# Side-chain edits to a minibinder against a Modestobacter STAS protein

The target was the sulphate transporter/antisigma-factor antagonist STAS from Modestobacter.

Target sequence: MVTSSPSTGPSPVDPSSLAVSVDLPHARVRVAGELDRDSAHHLLEAVEILATRADRSWQLDAADVTFCDAGGLRALTGAHAIAAAHGRSLRLVRRSRPVARLVSLIGEDEVFPPAAPSRRRAARIRCGTTSTP

Starting binder sequence: SRRERELWRRAYEAAEELAARLIEPLGERDLQIDIIARGGAPPLIEIRTRRGIYLVYVDDNDEVRVRRL

Every structure and outcome here came from a model's prediction, and none from an experiment.

## Ile36Tyr + Ala37Leu

Introducing Ile36Tyr + Ala37Leu gave a predicted decline in binding. On the binder's strand, Ile36 had only grazed the target, and tyrosine found no lasting contact. Ala37 had made a backbone hydrogen bond to target Leu18 while resting against target His42. Leucine touched both but lost the bond, and the binder shifted, perhaps to accommodate the bulk. The starting design remained the incumbent.

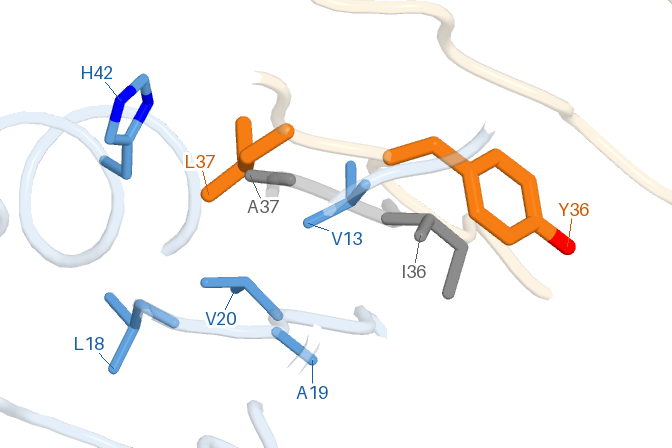
Ile36Tyr + Ala37Leu, with old side chains gray, new ones orange, and target residues including Leu18, Ala19 and His42 blue. Dashes in these pictures mark polar contacts in a single prediction; a bond that most other predictions lack is treated as absent in the text.

## Glu16Arg + Gly39Lys

The model's output for Glu16Arg + Gly39Lys was greatly improved binding. On the binder's helix, Glu16 had held a negative charge close to target Glu45. Arginine turned that repulsion into a salt bridge and lay against target Glu48 and Ile49. In a binder loop, Lys39 reached target Ser16 and paired with target Asp38. Better charge matching plausibly explained the gain, though neither edit could claim it alone. Both were carried forward.

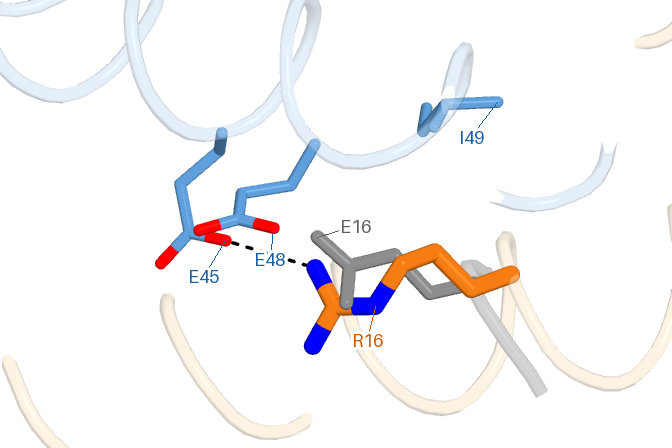
Glu16Arg beside target Glu45, Glu48 and Ile49.

## Asp34Arg + Lys39Gly

Versus the incumbent, Asp34Arg + Lys39Gly was predicted to be much the weaker binder. Asp34, on the binder's strand, had hydrogen-bonded to target Ser21, which arginine merely brushed. Glycine at 39 made a backbone hydrogen bond to target Ser16 but gave up the salt bridge to target Asp38. Either loss could have mattered.

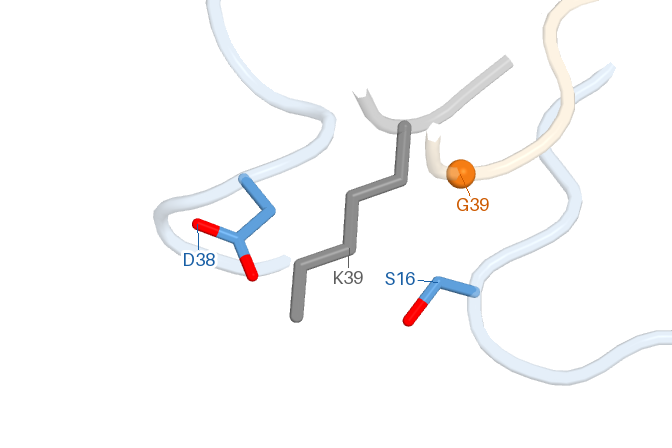
Lys39Gly with target Ser16 and Asp38.

## Tyr12Phe + Arg38His

With Tyr12Phe + Arg38His in place, the modelled binder fell far short of the incumbent. Phenylalanine kept the helix's packing against target His42 and Glu45, but without a hydroxyl it could not hydrogen-bond to the histidine. Meanwhile, replacing Arg38 in the binder's loop removed a salt bridge to target Asp14.

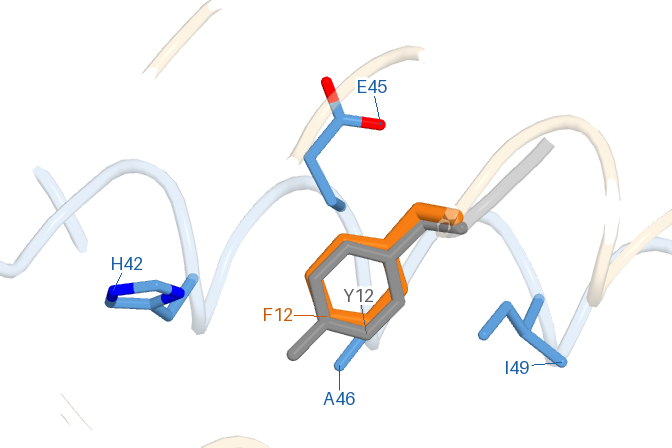
Tyr12Phe near target His42 and Glu45, with the old binder laid onto the new pose.

## Pro25Glu + Pro43Tyr

Against the incumbent, Pro25Glu + Pro43Tyr won on predicted binding. The contacts did not explain why. Helix position 25 had no steady contact with the target before or after, and tyrosine at loop position 43 lost proline's packing against target His42. This mutant became the incumbent.

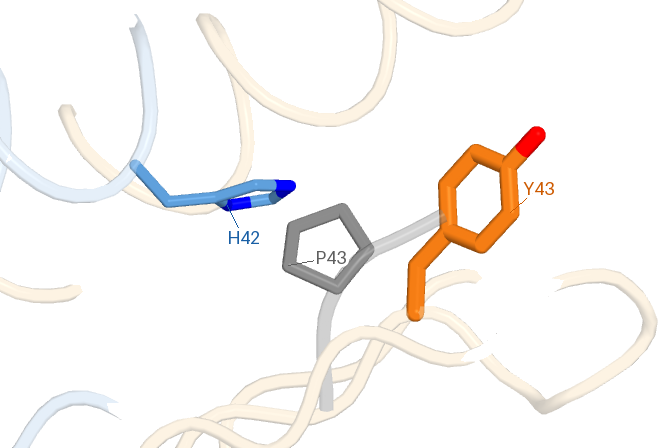
Pro43Tyr and target His42.

## Tyr12His + Ala37Leu

Against the target, Tyr12His + Ala37Leu was computed to perform far worse than the incumbent. Histidine at 12 preserved the hydrogen bond to target His42 but no longer packed against it. Leu37 this time kept the backbone bond to target Leu18 and added packing there. Retaining those hydrogen bonds was evidently not enough, which suggested that side-chain fit also mattered.

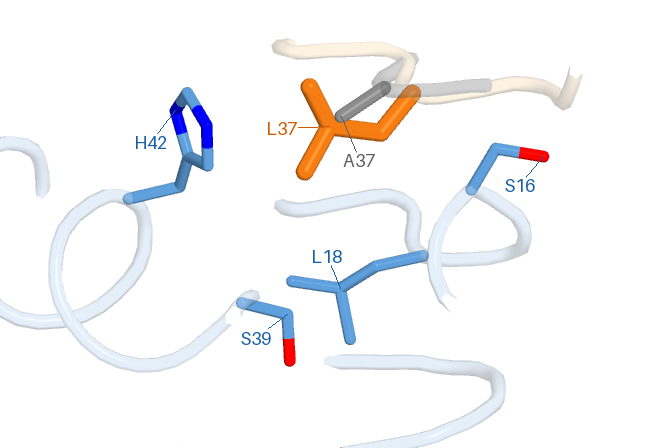
Ala37Leu among target Ser16, Leu18, Ser39 and His42.

## Tyr12Phe + Ile23Leu

Introducing Tyr12Phe + Ile23Leu brought a steep decline in predicted binding. Phenylalanine again lost the hydrogen bond to target His42, while farther along the helix, leucine lost Ile23's contact with target Arg53. The salt bridge from binder Arg16 to target Glu45 also disappeared, so the disturbance reached beyond the edited positions.

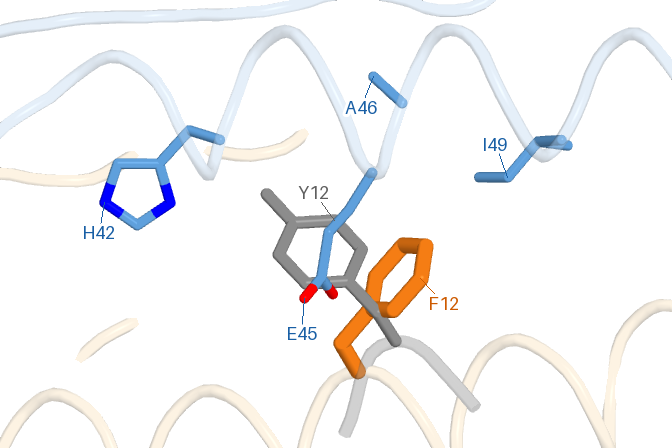
Tyr12Phe with target His42, Glu45, Ala46 and Ile49.

## Arg16His + Lys39Thr

For Arg16His + Lys39Thr, the model returned severely impaired binding. Histidine, shorter than arginine and mostly neutral, still touched target Ile49 but made no salt bridge to target Glu45. Binder position 39 only skimmed the target before and after, so the lost charge pair seemed the likelier cause, although this mutant did not isolate it.

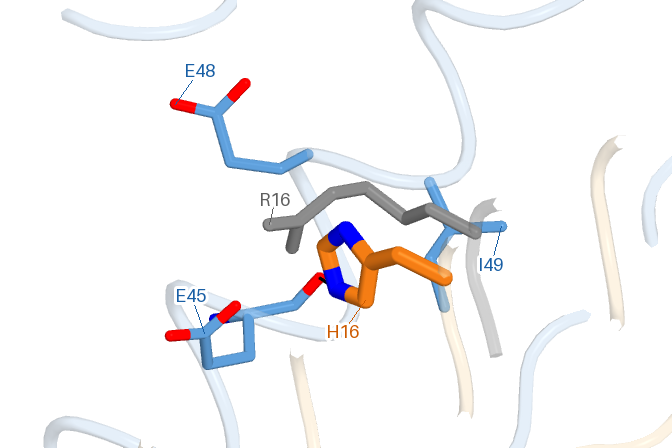
Arg16His beside target Glu45, Glu48 and Ile49.

## Leu31Phe + Ile33Ser

Compared with the incumbent, Leu31Phe + Ile33Ser was expected to bind far more weakly. Just ahead of the binder's strand, phenylalanine still leaned on target Leu24 but lost Leu31's backbone bond to it. Ile33 had paired its backbone with target Val22 and set its side chain against that valine and target Ile49. Small, polar serine kept none of this, and the pose moved. That hydrophobic patch probably needed a nonpolar partner.

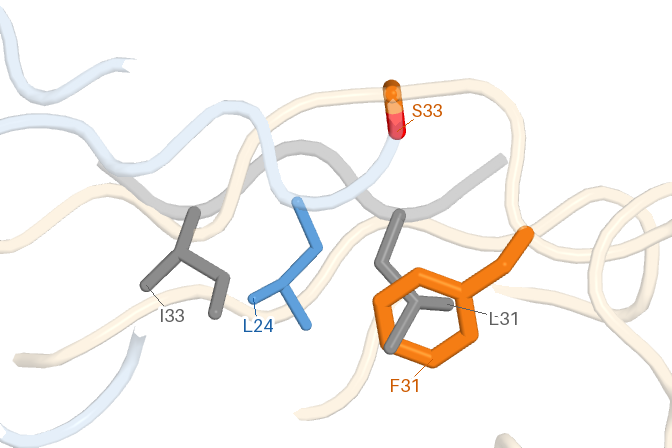
Leu31Phe + Ile33Ser near target Leu24, with the old binder superimposed on the new pose.

## Ala37Met

With Ala37Met in place, the binder was predicted to underperform the incumbent by a wide margin. Methionine reached target Val20 and His42, but the backbone bond to target Leu18 was gone. Binder Trp8 also let go of target His41, and binder Gln32 lost its hydrogen bond to target Asp23. Here we had a lone edit, and it suggested that position 37 had little room for a large side chain.

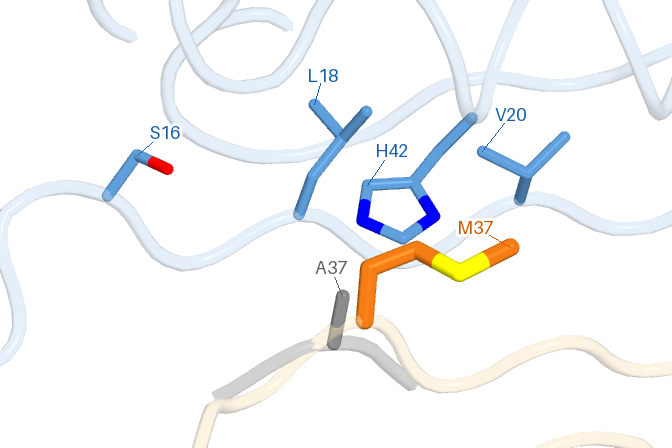
Ala37Met among target Ser16, Leu18, Val20 and His42.

## Ala19Ile

Against the incumbent, Ala19Ile came out ahead on computed binding. Alanine at this helix position had made no steady contact, whereas isoleucine reached target Ile49 and Thr52. The larger hydrophobic side chain likely filled space between the binder's helix and the target's. The edit was carried forward, even though binder Ile35 stopped packing against target Val20.

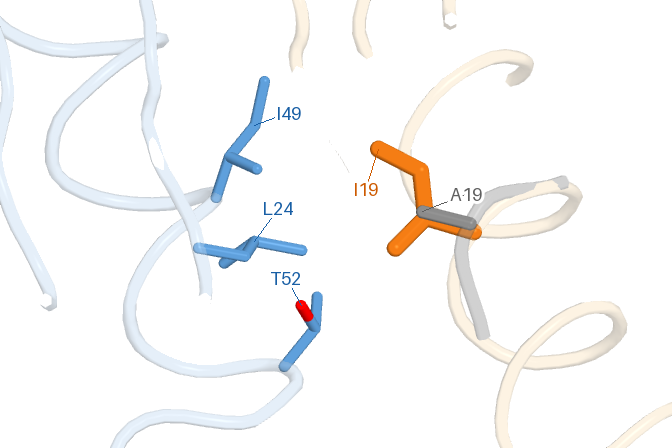
Ala19Ile with target Leu24, Ile49 and Thr52.

## Tyr12Leu + Ile35Phe

In the model, Tyr12Leu + Ile35Phe performed far worse against the target than the incumbent did. On the strand, Phe35 gained packing with target Val20, Ala46 and Ile49, but Leu12 abandoned target His42. Binder Arg16 also lost its salt bridge, and binder Ala37 its backbone bond. The added hydrophobic contact apparently could not make up for these losses.

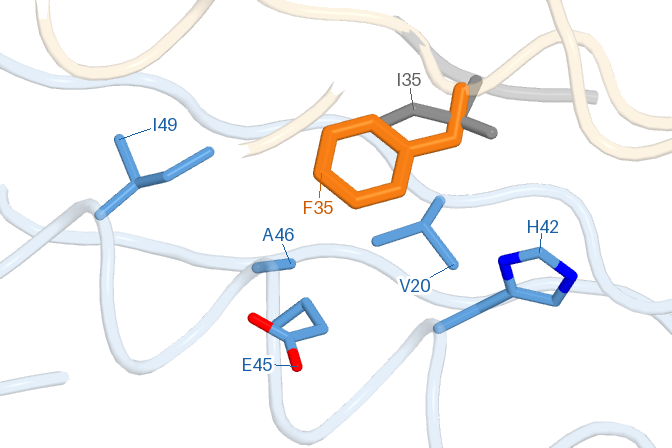
Ile35Phe with target residues including Val20, Ala46 and Ile49.

## Ile19Met + Ala37Ile

Introducing Ile19Met + Ala37Ile produced a large drop in predicted binding. Methionine held on to target Ile49 but not target Thr52. Ile37 kept the backbone bond to target Leu18 and added packing there. Crowding at 37 would have fitted the earlier mutants, but the reduced contact at 19 could also have contributed.

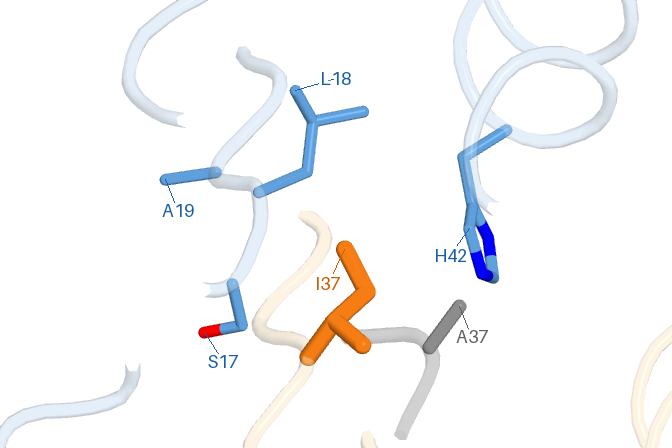
Ala37Ile beside target Ser17, Leu18, Ala19 and His42.

## Lys39Gln

The model's verdict on Lys39Gln was impaired binding. In this incumbent, Lys39 had no steady target contact. Glutamine settled against target Pro15, while nearby binder Ala37 lost its backbone bond to target Leu18. Removing a positive charge may also have weakened a longer-range attraction to the target's acidic residues.

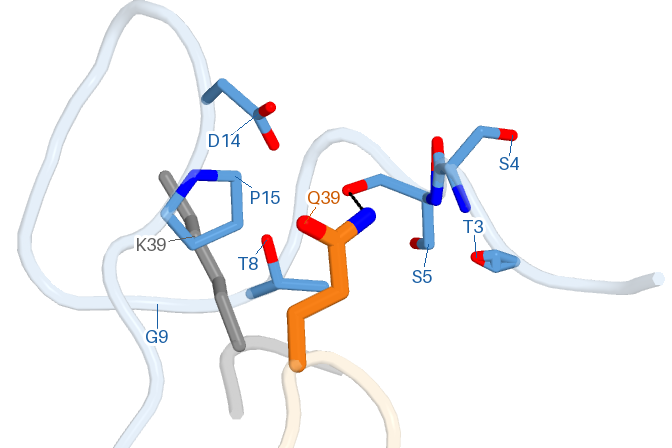
Lys39Gln near target Asp14 and Pro15, with the old binder overlaid on the new pose.

## Ile23Leu + Leu31Gly

Versus the incumbent, Ile23Leu + Leu31Gly was modelled as by far the weaker binder. Leucine at 23 touched target Thr52 instead of target Arg53. Glycine at 31 lost both the packing and the backbone bond with target Leu24. Its neighbours loosened too, with binder Gln32 leaving target Asp23 and binder Ile33 leaving target Ile49. A flexible glycine may have frayed this end of the strand pairing.

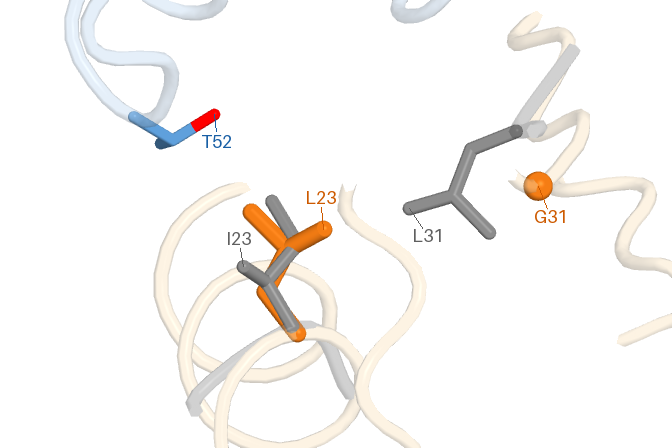
Ile23Leu + Leu31Gly and target Thr52, with the old binder laid onto the new pose.

## Lys39Ala

With Lys39Ala in place, the binder trailed the incumbent in predicted binding. Alanine only grazed target Pro15 and Ser16, and lysine had no steady contact to lose. Direct contacts therefore left the result unexplained, although every mutant that removed this positive charge had fared worse.

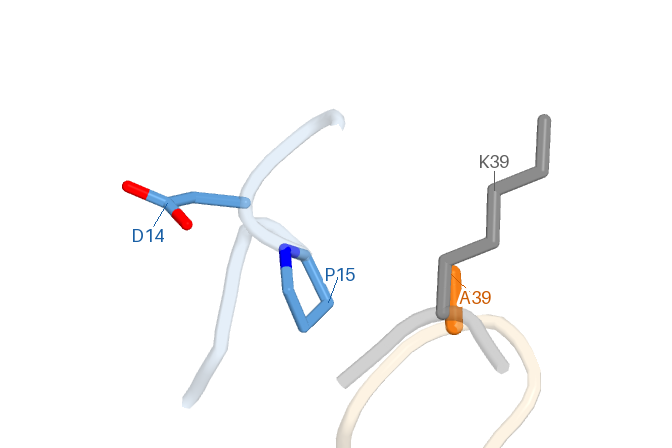
Lys39Ala with target Asp14 and Pro15.

## Glu16Arg + Ala19Ile + Pro25Glu + Gly39Lys + Pro43Tyr

The best design overall carried these five edits. It was predicted to bind far better than the starting design, and its interface was modelled with confidence.

Final binder sequence: SRRERELWRRAYEAARELIARLIEELGERDLQIDIIARKGAPYLIEIRTRRGIYLVYVDDNDEVRVRRL

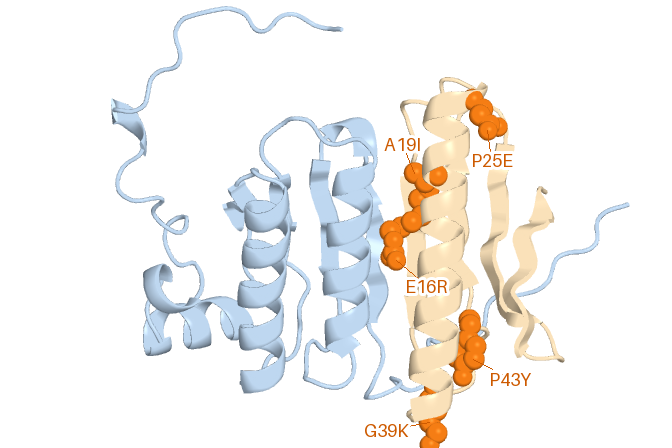
The final complex, with the target pale blue, the binder pale orange, and side chains that differ from the start as orange spheres.

So what did this target want from a binder? The predictions favored a strand paired with the target's own, through backbone bonds from binder Leu31, Ile33, Ile35 and Ala37 to target Leu24, Val22, Val20 and Leu18, respectively. They favored aliphatic side chains at 31 and 33, a hydrogen-bonding Gln32 opposite target Asp23, and a small alanine at 37.

On the binder's helix, the preferred design set aromatic Trp8 against target His41 and His42, and used Tyr12 both to pack against and to hydrogen-bond with that His42. It met target Glu45 with positive Arg16, covered target Ile49 and Thr52 with hydrophobic Ile19, and rested Ile23 on target Arg53. In the binder's loop, the predictions preferred lysine at 39, even without a steady partner.

The changes to avoid, on these predictions, were bulk at 37 and loss of the lysine at 39. Paired edits also argued, less directly, against replacing Tyr12, placing an acid opposite target Glu45, or stripping the hydrophobic side chains from 31 and 33.